Client: The target is Immunity protein 8 of a polymorphic toxin system from Chryseobacterium, possibly just one domain of it: MALPKKTSKIITVNNIKYSWMASGNDDIIYLIICLKESPGQKLLASFNYVNIFENDIVEVQIIPSIVKQVIEYAINKGWNPYKKGKEFNIGTMNDLINYTT

The starting design is a 92-residue minibinder: SVERDERRIARIFLKIVKAMKKDDEESKKILEFILKDKLNWVFEQARKNPKLKALVLKHYGILVKKFEKMSPKSVVYDVMKKILERLRKELQ

Computed backbone of the complex, before any changes:
């Protein structure tokens, strides 16, 4: 149930620790998130690798500010990180991220 | 699907931007291949679907602004000029 320690990172959001990992190619990047301790339902988010931001053609890089926004959005949309269950797939997140923060 | 084609178009333009930045002989060969081969498919998609045409035009506008800042002595200058001229001509 927990993410692999070698490829995952830790983030604290609202005093709760999460494990996260990003994997992908030059098409779609997948972001997988769960609680660090005693994980329940995993969160899956997707990003198109290529994005347009501030009149530039850029590749998406999954950084902590993006992970925080995904977690907060997913909780608002019904993801329950404490309860066991099948993966919560929130879909493509490119247009829902504030890249300036 | 249209979404898959959108992502493929975007990746072609990202390859162009990366080649413009790297500006070496390998990048020139990549851009020559895009000019000769990949742009044909891009134009086919733009003719088929107005949404794809709009996407191509958006990326083209970004490339034009980047090219305006490019030195004429860049390794990839001439091939980029040809790519942009073909894009301008085919997209009207």

What is the site like?

Consultant: The target's strands present hydrophobic Val50, Ile52 and Ile57, with acidic Asp26, Asp27, Asp56 and Glu59 around them. The binder meets this surface with helices 1 and 3. Every structure and outcome here is a prediction, with no binding measurements behind it.

Client: Binder Ala10, in helix 1, rests against target Val50. What happens with Ala10 to Gly?

Consultant: Predicted binding is essentially unchanged, so the starting design remains the current lead. Gly only grazes target Val50 and Ile57. The lost methyl group seems to matter little in this setting.

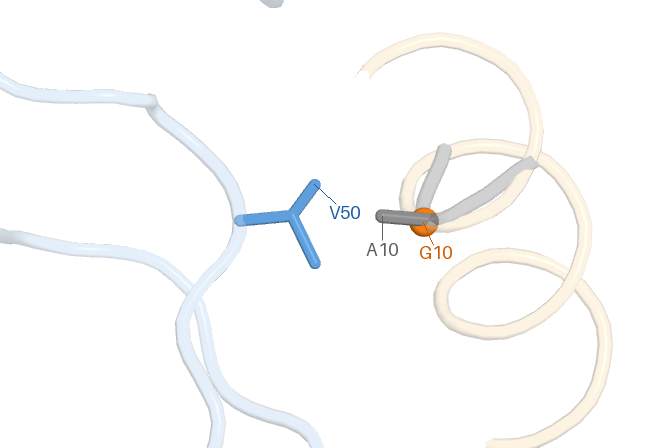
Ala10 to Gly beside target Val50, with the old side chain gray, the new one orange and the target blue. The close-ups each come from a single predicted structure, whose polar contacts are dashed; some don't hold up in repeat predictions, and the text doesn't count them.

Client: Binder Arg11, also in helix 1, lies against target Asp26, Asp27 and Val50, forming a salt bridge with Asp27. What about Arg11 to Gln?

Consultant: The candidate is predicted to bind about as well, and the lead stands. Gln hydrogen-bonds to target Asp27 and the backbone of Asp26, which may make up for the salt bridge.

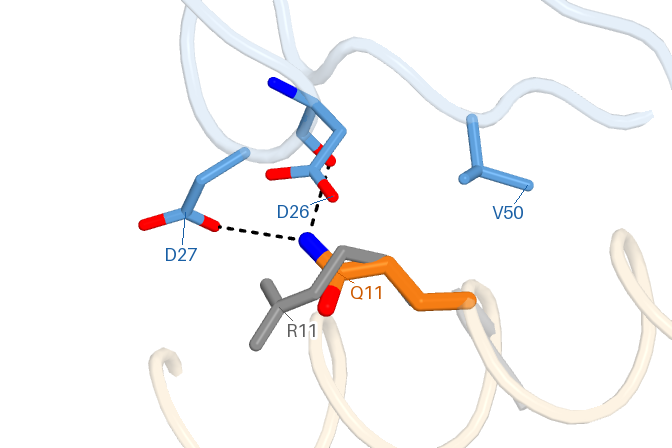
Arg11 to Gln, with target Asp26, Asp27 and Val50.

Client: A helical turn earlier, binder Arg7 touches target Ile28 and Asn48 and pairs with Asp27. And Arg7 to Gln?

Consultant: That is predicted to impair binding, so Arg stays. Gln retains only the Asn48 contact. Binder Arg11 also shifts and loses its own salt bridge to Asp27, suggesting that Arg7 helps organize this acidic corner.

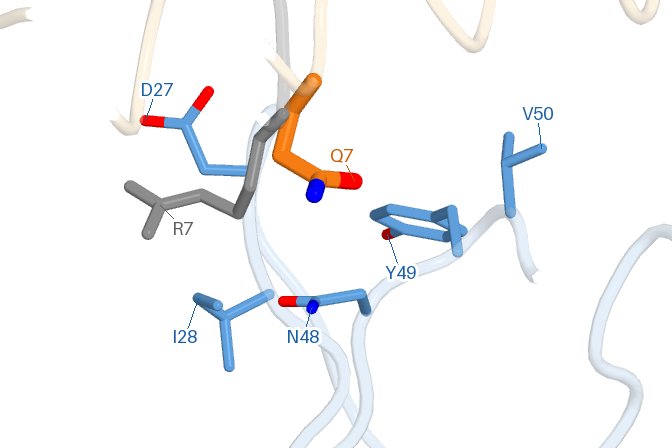
Arg7 to Gln, with target Asp27, Ile28, Asn48, Tyr49 and Val50.

Client: Binder Phe33, in helix 2, has no lasting contact with the target. What does Phe33 to Ala do?

Consultant: It is predicted to improve binding, and this candidate becomes the current lead. Ala makes no steady contact either, so the interface offers no explanation. Removing the ring might alter how the binder's helices settle together.

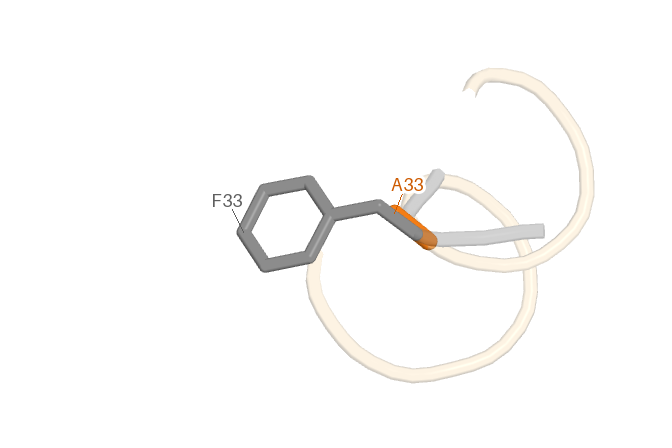
Phe33 to Ala, with no target residue close enough to draw.

Client: With Ala33 in place, what about Arg7 to Ser, at the binder position touching target Asp27, Ile28 and Asn48?

Consultant: The mutation is predicted to impair binding severely and is dropped. No reliable bound arrangement emerges, so I cannot describe new contacts. Ser and Gln both lack Arg's charge, and the much shorter Ser probably gives up more packing too.

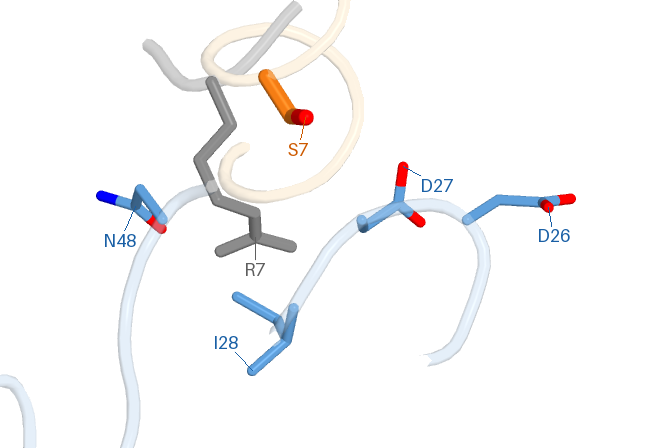
Arg7 to Ser, with target Asp26, Asp27, Ile28 and Asn48.

Client: Binder Leu14, in helix 1, nestles among target Tyr49, Val50, Ile57 and Val58. How does Leu14 to His fare?

Consultant: Predicted binding holds about level, and the lead keeps Leu. His still meets Val50, Ile57 and Val58, though not Tyr49, while binder Arg11 slips off Val50. The ring apparently covers enough of the same surface.

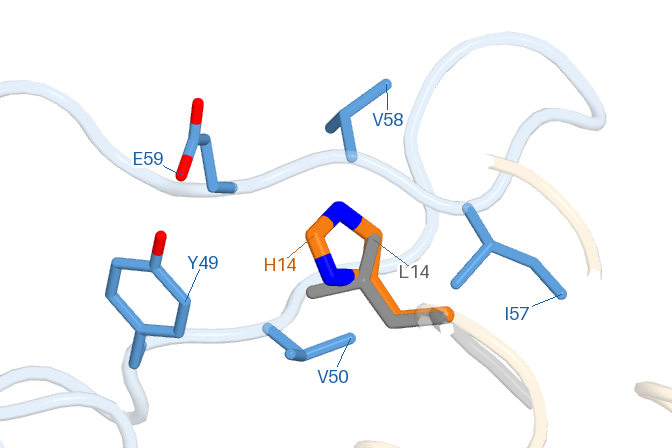
Leu14 to His, with target Tyr49, Val50, Ile57, Val58 and Glu59.

Client: In helix 3, binder Lys66 forms a salt bridge with target Asp56. What about Lys66 to Leu?

Consultant: Leu is predicted to impair binding and is not kept. It merely brushes target Asn55 and Asp56, and cannot pair with a carboxylate. Binder Lys65 gains a hydrogen bond to Asn55, but the Arg7 salt bridge disappears and binder Ile62 leaves target Ile52. The lost charge pairing is the likely trigger.

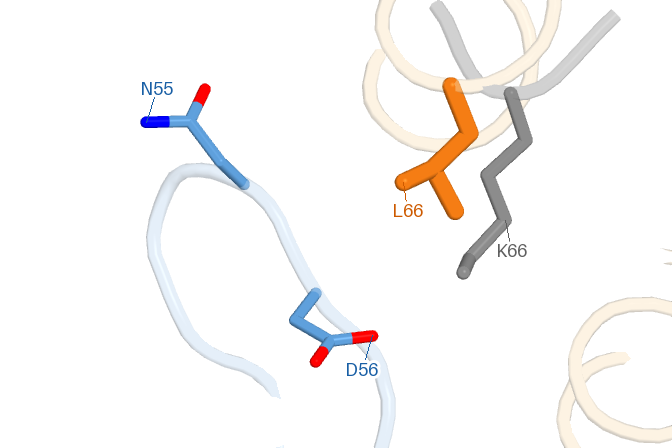
Lys66 to Leu, with target Asn55 and Asp56.

Client: Back to binder Arg11, against target Asp26, Asp27 and Val50. What follows from Arg11 to Met?

Consultant: This one is predicted to impair binding sharply, so Arg remains. Met lies against target Tyr49 and Val50 and abandons both aspartates. Since Gln is tolerated, the missing ingredient is probably hydrogen bonding more than charge itself.

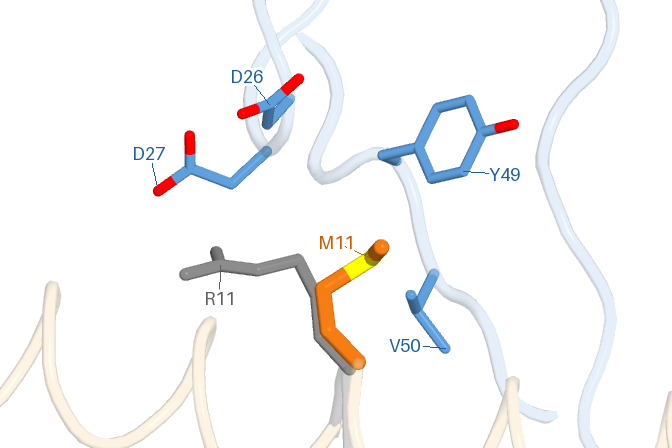
Arg11 to Met, with target Asp26, Asp27, Tyr49 and Val50.

Client: What about Ala10 to Leu, where the binder's methyl group meets target Val50?

Consultant: It is predicted to impair binding greatly and is set aside. The complex has no dependable modelled arrangement. Although Leu suits Val chemically, the helix may sit too close to accommodate it.

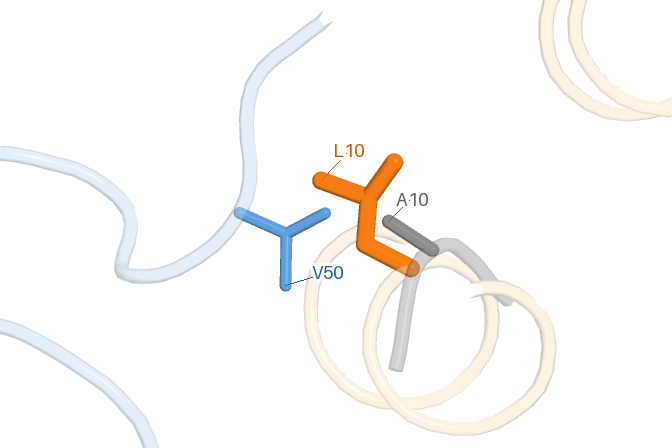
Ala10 to Leu, with target Val50.

Client: And Ala10 to His, facing that same target Val50?

Consultant: His, too, is predicted to impair binding heavily, and the lead keeps Ala. Again the binder's placement is uncertain. Such different side chains faring alike points to bulk as the problem.

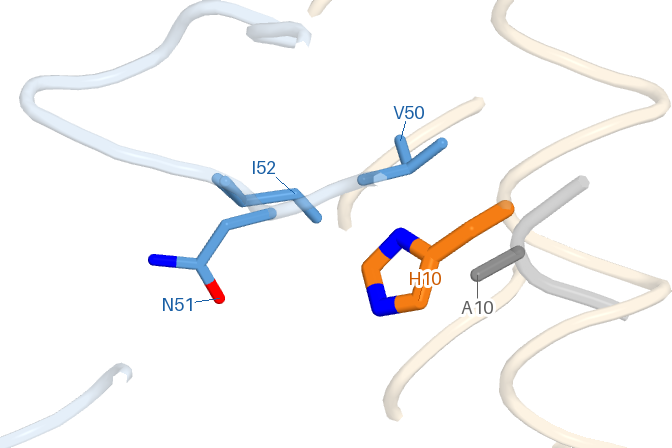
Ala10 to His, with target Val50, Asn51 and Ile52.

Client: How about Arg11 to Val, replacing the binder side chain that spans target Asp26, Asp27 and Val50?

Consultant: Val is predicted to impair binding, though less than Met, and is not adopted. It touches only Val50. Both nonpolar replacements leave the aspartates, supporting a need for a polar tip, but the contacts do not explain why Met costs more.

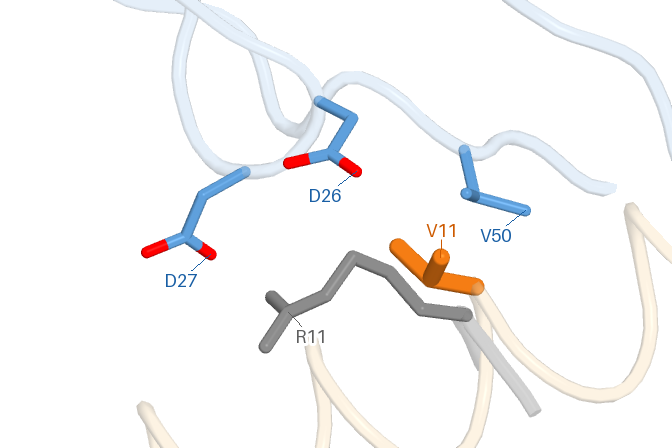
Arg11 to Val, with target Asp26, Asp27 and Val50.

Client: Binder Ile62, in helix 3, sits against target Ile52, Asn55, Asp56 and Ile57. What does Ile62 to Val give?

Consultant: It is predicted to impair binding substantially, so Ile stays. Val holds the other contacts but no longer reaches Ile52, and binder Arg11 loses packing against target Asp27 and Val50. A slightly poorer fit here may unsettle the wider interface.

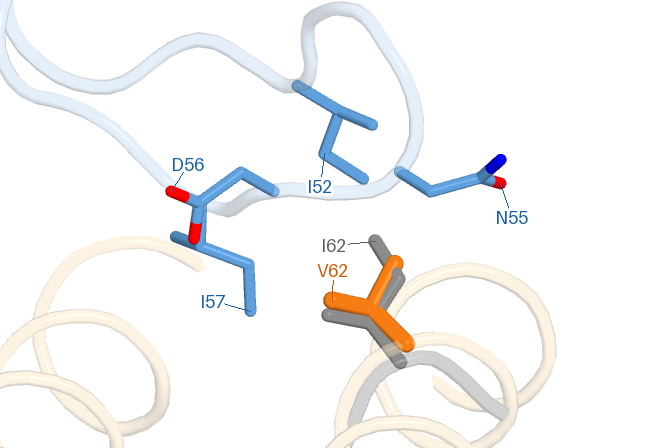
Ile62 to Val, with target Ile52, Asn55, Asp56 and Ile57.

Client: Nearby, binder His59 leans on target Ile52 and Ile57. What about His59 to Arg?

Consultant: The mutation is predicted to impair binding, leaving the lead as it is. Arg touches both isoleucines, but binder Ile62 loses contact with target Asp56. A long, charged side chain probably fits awkwardly over this hydrophobic patch.

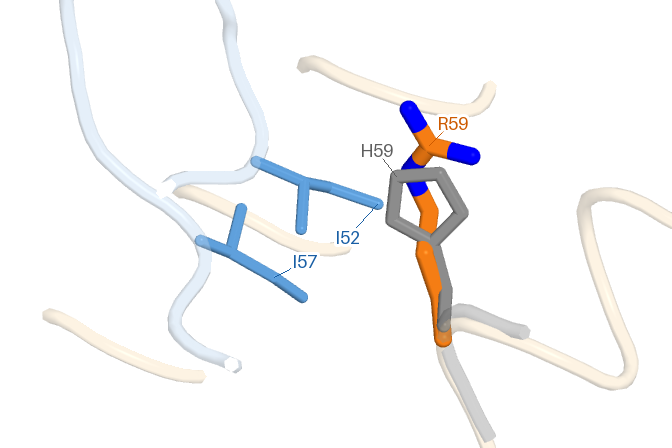
His59 to Arg, with target Ile52 and Ile57.

Client: Binder Phe13, in helix 1, just skims target Ile57. And Phe13 to Tyr?

Consultant: Tyr is predicted to impair binding drastically and is discarded. No trustworthy complex emerges to show why. The added hydroxyl may be crowded, or buried without a hydrogen-bonding partner.

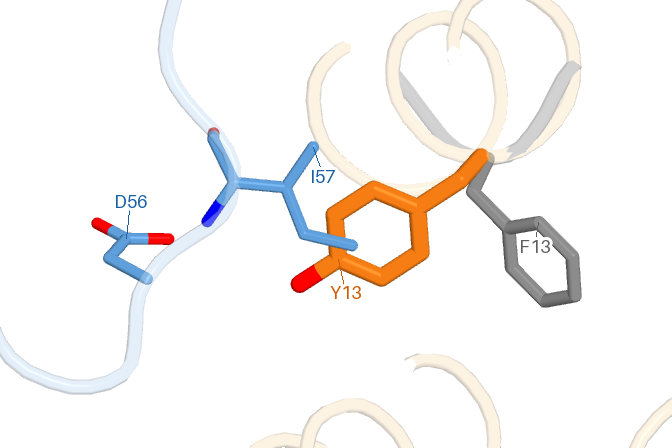
Phe13 to Tyr laid onto the earlier design's pose, with target Asp56 and Ile57.

Client: What about His59 to Ala, at the binder position against target Ile52 and Ile57?

Consultant: That is predicted to improve binding greatly, and the candidate becomes the current lead, carrying Ala33 and Ala59. Ala itself hardly touches Ile57, but its neighbors rearrange. Binder Leu55 now meets target Ile52, binder Ile62 trades Ile52 for Glu54, and binder Lys65 hydrogen-bonds to target Asn55. A small side chain plausibly lets helix 3 seat better than His or Arg allows.

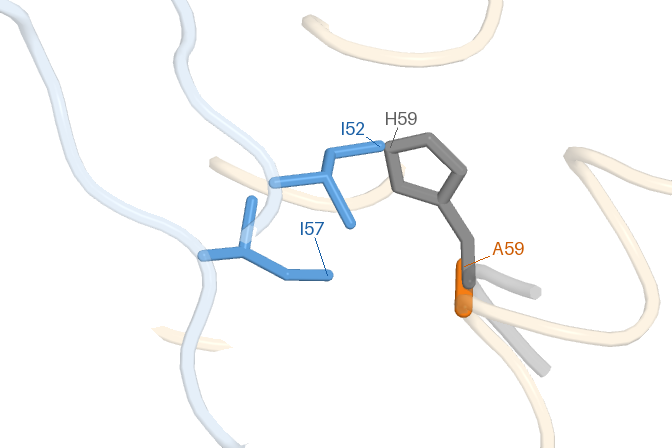
His59 to Ala, with target Ile52 and Ile57.

Client: Binder Ile62 now lies along target Glu54, Asn55, Asp56 and Ile57. How does Ile62 to Leu do?

Consultant: It is predicted to impair binding markedly, so Ile is retained. Leu touches only Asn55 and Ile57, and binder Lys65 loses its hydrogen bond. Val keeps Ile's branching and Leu keeps its size, so the position seems to need both.

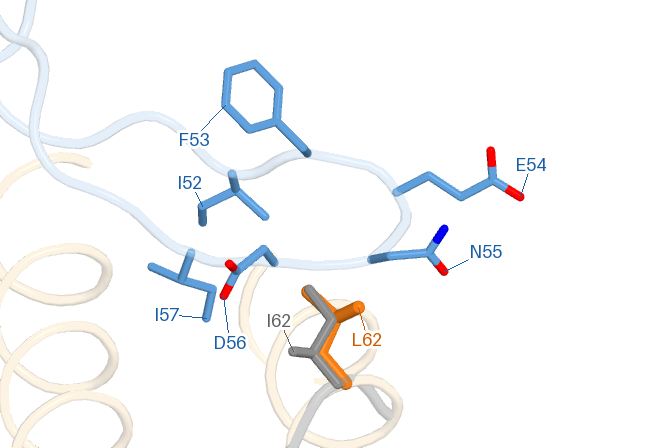
Ile62 to Leu, with target Ile52, Phe53, Glu54, Asn55, Asp56 and Ile57.

Client: In this lead, binder Ala10 still rests on target Val50. What does Ala10 to Gly do here?

Consultant: Here it is predicted to impair binding, and Ala stays. Gly makes only glancing contact with target Val50, Ile52 and Ile57. The same mutation is neutral in the starting design, so methyl packing or Ala's stronger helix preference may matter more alongside Ala33 and Ala59.

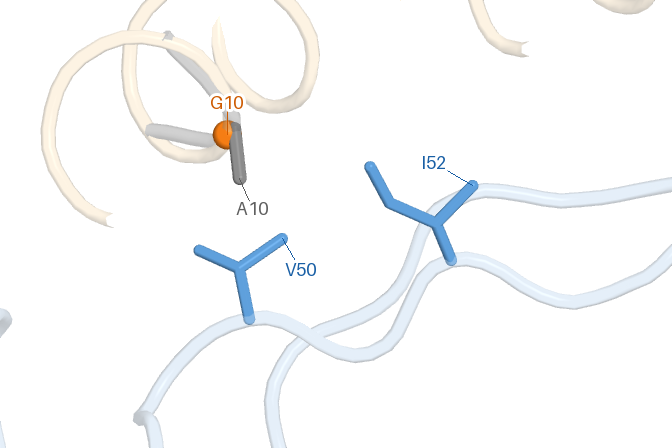
Ala10 to Gly, with target Val50 and Ile52.

Client: Which design comes out best overall?

Consultant: The one combining Phe33 to Ala and His59 to Ala. It is predicted to bind far better than the starting design, with a confidently modelled interface. Its sequence is: SVERDERRIARIFLKIVKAMKKDDEESKKILEAILKDKLNWVFEQARKNPKLKALVLKAYGILVKKFEKMSPKSVVYDVMKKILERLRKELQ

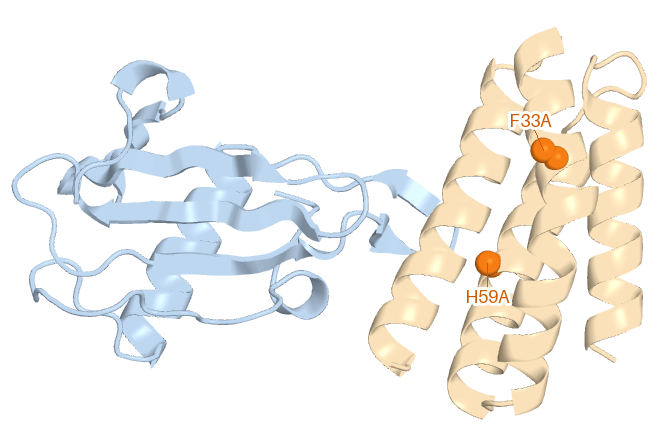
The whole final complex, with the target pale blue, the binder pale orange and the side chains that differ from the start as orange spheres.

Client: So what does this target want from a binder?

Consultant: The predictions favor a closely fitted hydrophobic center with polar partners around it. In the center, binder Ala10 meets target Val50, Leu14 covers Val50 and Ile57 with His as a tolerated substitute, and Ile62 follows the target from Glu54 to Ile57. A small Ala59 appears to let binder Leu55 reach target Ile52. Away from the interface, Ala33 is favored for reasons that remain unclear.

At the edges, the predictions favor binder Arg7 against target Asp27, a hydrogen-bonding Arg or Gln at position 11 for Asp26 and Asp27, and binder Lys66 against target Asp56. Binder Val17 on Ile57, Lys18 on Glu59, Lys58 on Ile52 and Lys65 on Asn55 complete the modelled interface, though no candidate varies them.

The changes to avoid in the binder, by these predictions, are bulk at 10 or 59, Gly at 10 in the best design, nonpolar side chains at 11, and removing the charge at 7 or 66. Even conservative swaps, Tyr at 13 and Val or Leu at 62, are expected to be costly.